# Refining a minibinder against a bacterial phosphoesterase domain

The target was the A-kinase anchor protein 7-like phosphoesterase domain-containing protein from a Gracilibacteria bacterium.

Target sequence: MIKTSQFIGLKQKVEYFANIFIEIKDLLGDKEKEILEFQNPLSLHITVYYLPGKTTEIENKKIKDLIDTISQQKIKISMKKLEYFGDKIAYISYDDFENLEKINNFLKSKFNEYNAIIDNSYISFIPHTTLFKIKDYGKFLQYKNDIENIVEKNIKKIQKSDFIENFHLYAVNSTFTPELQVITY

Starting 70-residue minibinder: MDEKLLKLFGKRLKDPVFARLFFNEDSQELANELIKALKKLVDKGASDEEIDKVFDEYQKKFLKEAGFKV

A model of the two together, with the target as the first chain:
Amino acid sequence: MIKTSQFIGLKQKVEYFANIFIEIKDLLGDKEKEILEFQNPLSLHITVYYLPGKTTEIENKKIKDLIDTISQQKIKISMKKLEYFGDKIAYISYDDFENLEKINNFLKSKFNEYNAIIDNSYISFIPHTTLFKIKDYGKFLQYKNDIENIVEKNIKKIQKSDFIENFHLYAVNSTFTPELQVITY
Amino acid sequence: MDEKLLKLFGKRLKDPVFARLFFNEDSQELANELIKALKKLVDKGASDEEIDKVFDEYQKKFLKEAGFKV
């Protein structure tokens, strides 16, 4: 059983993020292992709607129909900068995500209707792409500015919207698994 | 880092076996060796074919280190 968590989201094209990963790895050298753990570049994504274990109880056809519907929307977002959840997770934040926020609200409404998941309307939608887990925050701070400069430099080279793929339902064993599994019907 | 080298890494990172092994915490030393070797080759003006051969050699080393038969 591979389904420990599922989400509807947008997979990222690895070629747009590869420079960030390689340059950070080159910066840290043999210090990398004690400071951070990279997300597998093939697992980069933006989560739009989180579904903890629900798809085994919901017909995949209903999920596919929702994905077909939201895939008609033109997605317009832009990368902003490296930000952090506490002292543990470093991620790319986004600007210009009004379209994605509307899709998140639509999905919240539909899943409340379909599977009785009580949606917490007080939780803000914060689109993000996790790059790495911080293992030792104190040591990370010694490189933080250099790492932020690497991210900023490479984000400036990326044209808006070209870095994302289409919407899919994904399964993931953990945030840092080596691969995302596309769930098809 | 040289843009040619970054493009070649980007192509290789689309391979899930390479990506998994190259970013594996246990393979960090070998991954750093690869980066240094490739930077040296690019500095010497090595061909794409020569660079690809080094990528292939290190992929075999990654597999052996992880306990796979090559």

On the target, the site ran along a helix bearing Ala18, Phe21, Ile22, Lys25 and Asp26. It continued through a loop at Gly29 to the charged Glu32 and Lys33, and took in a nonpolar patch formed by Phe38, Pro41 and Leu42. The binder met this surface mainly with its first three helices. However plausible, the structures and binding effects described here were computed, not measured.

## The nonpolar patches and their borders

The first candidate, Phe23Gln, was a predicted loss for binding. In binder helix 2, Phe23 had nestled against target Phe21, Phe38 and Pro41, whereas the variant could not be placed reliably on the target. A flexible, polar amide was probably a poor substitute for an aromatic ring among these nonpolar neighbors.

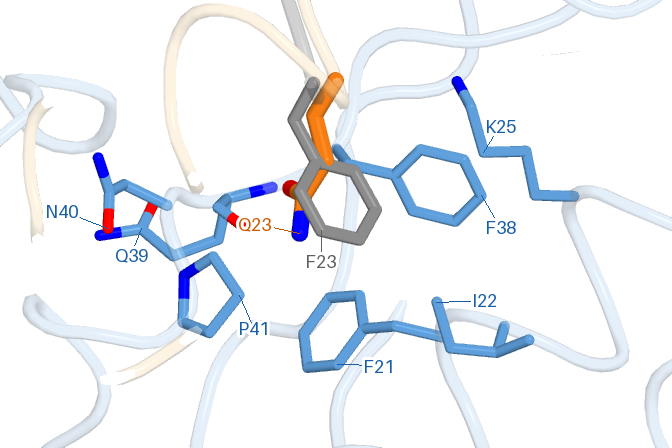
Phe23Gln is overlaid on the earlier pose near target Phe21, Phe38 and Pro41, with the old side chain gray, the new one orange and target residues blue. The close-ups each come from a single predicted structure, whose polar contacts are dashed; some don't hold up in repeat predictions, and the text doesn't count them.

With Met1Arg + Phe22Leu + Lys39Ala introduced, predicted affinity fell below that of the starting design. Binder Met1 had touched target Ile22 and Asp26, binder Phe22 had covered target Ile22 and Lys25, and binder Lys39 had formed a salt bridge with target Asp26. Alanine could not keep that bridge, but with three changes and no dependable model of the complex, the cause remained open.

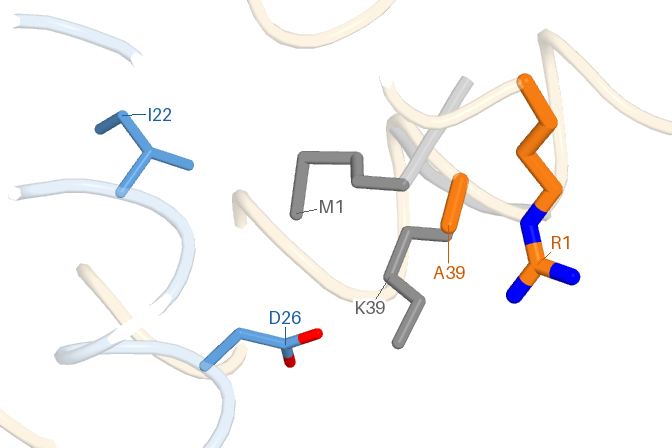
Met1Arg and Lys39Ala are overlaid on the earlier pose beside target Ile22 and Asp26.

The sequence containing Lys14Tyr + Glu25Leu + Asn32Asp was predicted to bind more loosely than the starting design. Binder Lys14 and Glu25 had paired with target Glu15 and Lys135, respectively, while binder Asn32 had hydrogen-bonded to the backbone of target Gly29. The mutations removed both charges and replaced a hydrogen-bond donor with a carboxylate. Any of these might have mattered, and no clear binding arrangement emerged to distinguish them.

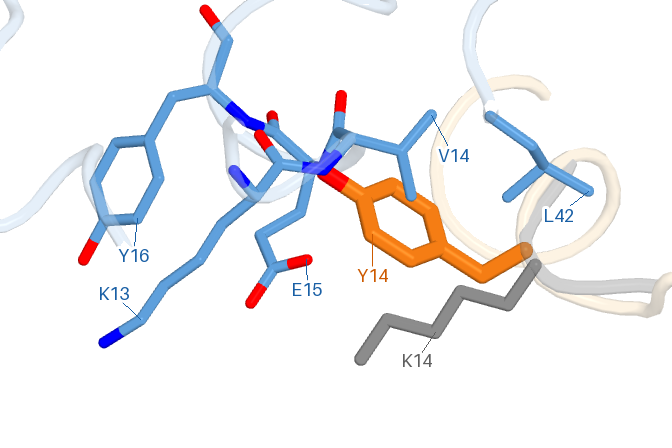
Lys14Tyr is overlaid on the earlier pose near target Val14 and Glu15.

Leu6Tyr was expected to weaken recognition of the target relative to the starting design. Leu6, in binder helix 1, had fitted against target Asn19, Ile22 and Glu23. The variant's placement was uncertain, but a long, rigid ring may have been hard to accommodate against the target helix.

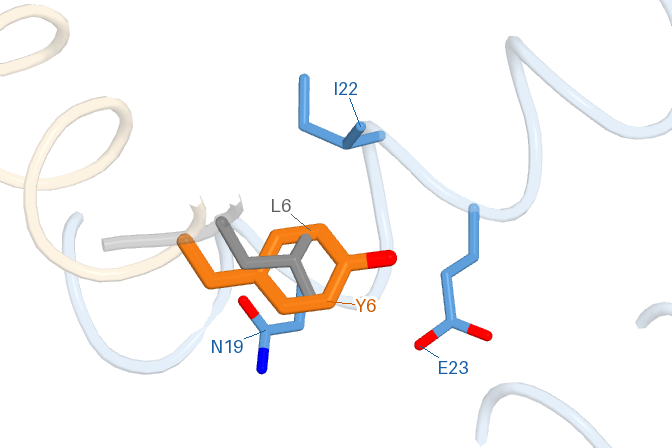
Leu6Tyr is shown with target Asn19, Ile22 and Glu23.

Against the target, the Ala19Ser variant was predicted to perform better than the starting design. This helix 2 position kept its contact with target Leu42, and elsewhere binder Gln28 gained a hydrogen bond to target Glu32. Serine apparently was small enough to preserve the fit, although its own contacts did not explain the gain. The variant became the best design so far.

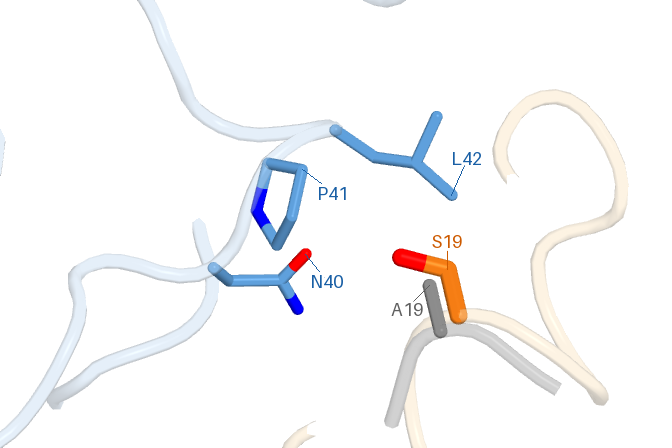
Ala19Ser is shown with target Asn40, Pro41 and Leu42.

## The surface from target Lys25 to Lys33

Compared with the best design so far, Ile35Glu was far weaker in predicted binding. Ile35, in binder helix 3, had rested on target Lys25 and Asp26, and the variant found no convincing position. Although glutamate might seem a natural partner for lysine, it probably sacrificed packing against the lysine's hydrocarbon stem while bringing a negative charge close to the aspartate.

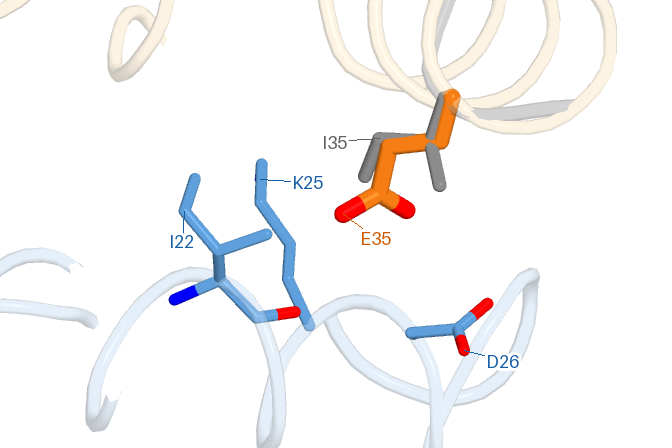
Ile35Glu is overlaid on the earlier pose beside target Ile22, Lys25 and Asp26.

Phe9Trp + Gln28Ser + Ile35Gln counted as a large predicted loss against the best design so far. Binder Phe9 had contacted target Ile22, and binder Gln28 had made packing contacts and hydrogen bonds with target Glu32 and Lys33. No trustworthy complex resulted. A second polar replacement for binder Ile35 was consistent with a need for nonpolar packing there, but its effect could not be separated from the others.

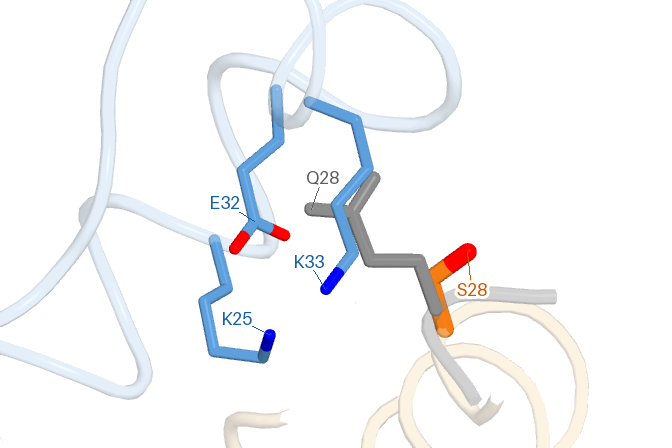
Gln28Ser is shown with target Lys25, Glu32 and Lys33.

With Gln28Thr introduced into the Ala19Ser design, computed affinity rose. In binder helix 3, threonine still lay against target Glu32 and Lys33, although glutamine's hydrogen bonds were gone. Those bonds were apparently dispensable, perhaps because a compact side chain gave up less freedom on binding. The mutation was carried forward.

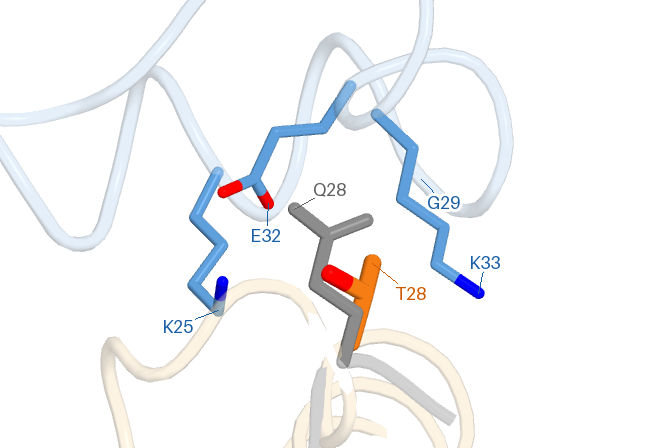
Gln28Thr is shown with target Gly29, Glu32 and Lys33.

The sequence containing Phe22Met was predicted to bind much more tightly than the best design so far. Phenylalanine had touched target Ile22 and Lys25; methionine kept only the latter contact and added a backbone hydrogen bond to that lysine. Binder Ser19 also gained a hydrogen bond to target Asn40, and binder Glu25 a backbone hydrogen bond to target Lys33. The more flexible side chain may have let helix 2 settle into a better position, and it was retained.

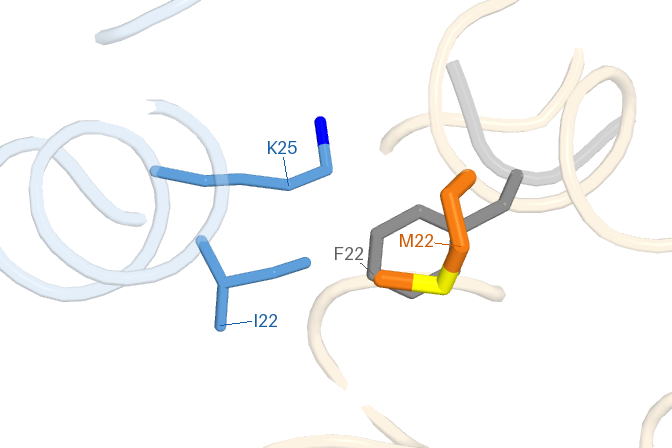
Phe22Met is shown with target Ile22 and Lys25.

Adding Glu25Lys + Ala31Ser + Glu65Gln was expected to improve recognition further. In a binder loop, Glu25 had bonded with target Lys33 and Lys135 but sat near the like-charged target Glu37; the new lysine only grazed target Lys33 and Glu37. In helix 3, Ser31 hydrogen-bonded to target Lys25, which alanine had scarcely reached. Position 65, in helix 4, made no persistent target contact in either form.

Elsewhere, binder Lys36 gained a salt bridge to target Asp30. Binder Glu3 and Lys14 lost theirs to target Lys157 and Glu15, and binder Thr28 lost contact with target Lys33. The new bonds and relief of repulsion may have outweighed these losses, but no mutation was tested alone. All three were kept.

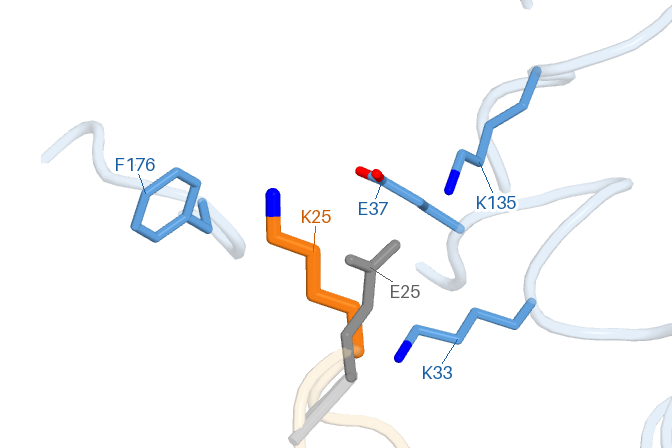
Glu25Lys is shown with target Lys33, Glu37 and Lys135.

## Around target Ile22 and the Gly29 loop

The Phe9Trp variant performed worse in the predictions than the best design so far. Like phenylalanine, tryptophan reached target Ile22 from helix 1. However, binder Leu6 lost contact with target Ile22 and Glu23, and binder Ser19 lost its bond to target Asn40. The larger ring probably displaced its neighbors, at a cost not repaid by a new backbone hydrogen bond between binder Met1 and target Glu23 or the restored bridge between binder Lys14 and target Glu15.

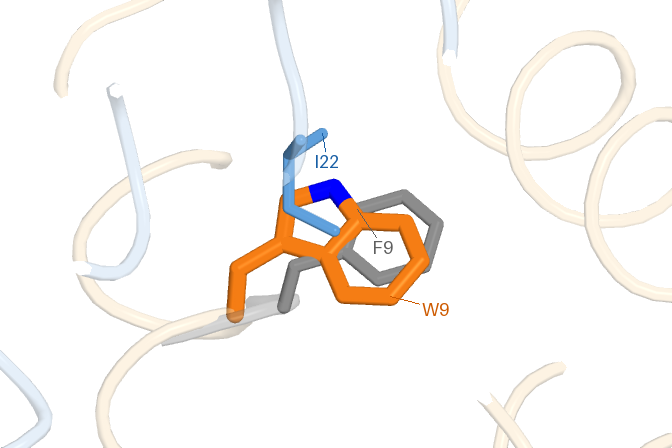
Phe9Trp is shown with target Ile22.

Set against the best design so far, Lys25Tyr + Thr28Asn + Asn32Tyr gave far weaker modelled binding. Yet each new side chain made more contacts than the old. Binder Tyr25 and Asn28 leaned on target Lys33, Asn28 hydrogen-bonded to target Glu32, and binder Tyr32 bonded to target Glu32 and the backbone of target Lys25 as well as Gly29.

Binder Lys14 regained its salt bridge, but binder Arg20 and Lys36 lost theirs to target Glu179 and Asp30. Those losses may have contributed, although the contacts did not fully explain so large a decline.

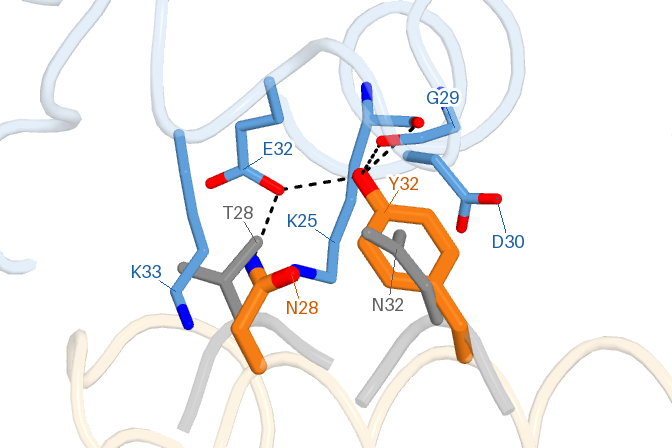
Asn32Tyr and Thr28Asn are shown with target Lys25, Gly29, Glu32 and Lys33.

Asn32Ala was a heavy loss in predicted binding relative to the best design so far. Asparagine had sat against target Gly29 and hydrogen-bonded to its backbone, whereas alanine merely brushed target Asp30. The bridge from binder Lys36 to that aspartate also disappeared, suggesting that the amide helped hold helix 3 against the target loop.

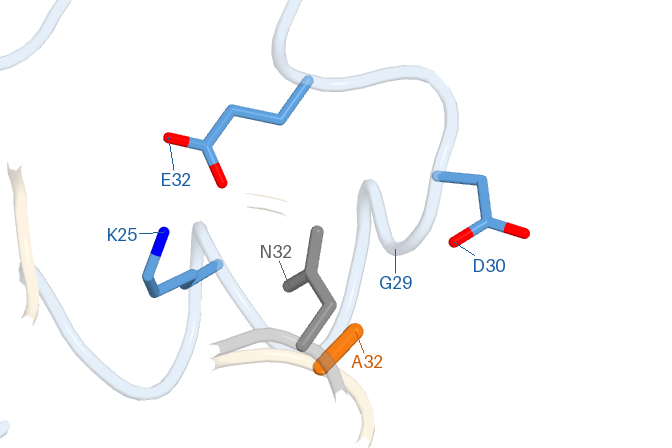
Asn32Ala is shown with target Gly29, Asp30 and Glu32.

With Leu13Phe introduced into the best design so far, predicted affinity fell sharply. Leucine had fitted against target Ala18 and Ile22 from helix 1. Phenylalanine made no lasting target contact, and the binder adopted a different pose, possibly because the ring was too bulky for the original fit.

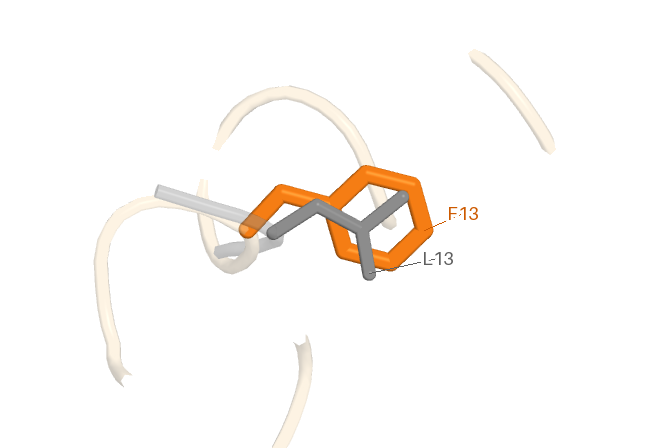
Leu13Phe is shown with the earlier binder laid onto the variant's pose.

The sequence containing Met1Arg alone was predicted to bind far more loosely than the best design so far. The binder's terminal methionine had lain across target Ile22 and Asp26, and the variant had no well-defined placement. Arginine could in principle have paired with the aspartate, but methionine's nonpolar packing appeared to be worth more.

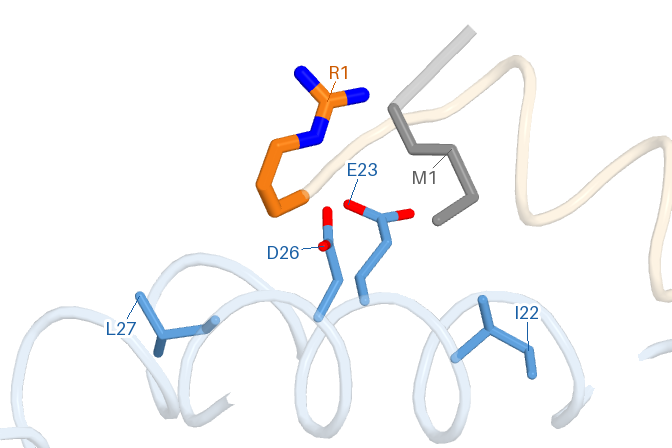
Met1Arg is overlaid on the earlier pose near target Ile22, Glu23 and Asp26.

## The interface as a whole

The best design overall carried Ala19Ser + Phe22Met + Glu25Lys + Gln28Thr + Ala31Ser + Glu65Gln. Its predicted binding was far better than that of the starting design, and its interface was modelled with confidence.

Final sequence: MDEKLLKLFGKRLKDPVFSRLMFNKDSTELSNELIKALKKLVDKGASDEEIDKVFDEYQKKFLKQAGFKV

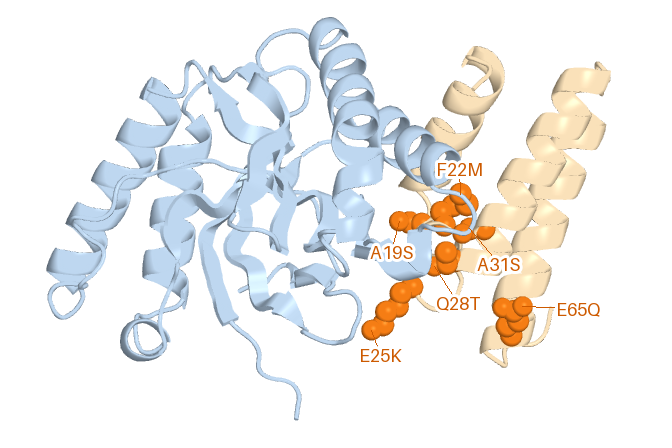
The final complex is shown with the target pale blue, the binder pale orange and the side chains that differ from the start as orange spheres.

The predictions favored closely fitted nonpolar side chains around target Ile22, supplied by binder Met1, Leu6, Phe9, Leu13 and Phe23, the last also reaching target Phe21, Phe38 and Pro41. Against target Lys25, they favored flexible methionine at binder position 22 and nonpolar isoleucine at 35.

At the borders, they favored compact polar residues: binder Ser19 by target Asn40, binder Thr28 by target Glu32, and binder Asn32 at the backbone of target Gly29. A hydrogen bond from binder Ser31 and salt bridges from binder Arg20, Lys36 and Lys39 to target Glu179, Asp30 and Asp26 accompanied these, although their separate contributions were untested.

The predictions argued against larger aromatic rings at binder positions 6, 9 and 13, against the charged or polar replacements tried at 1, 23 and 35, and against removing the amide at 32. They appeared to reward preserving the fit of the whole interface more than adding contacts at one spot.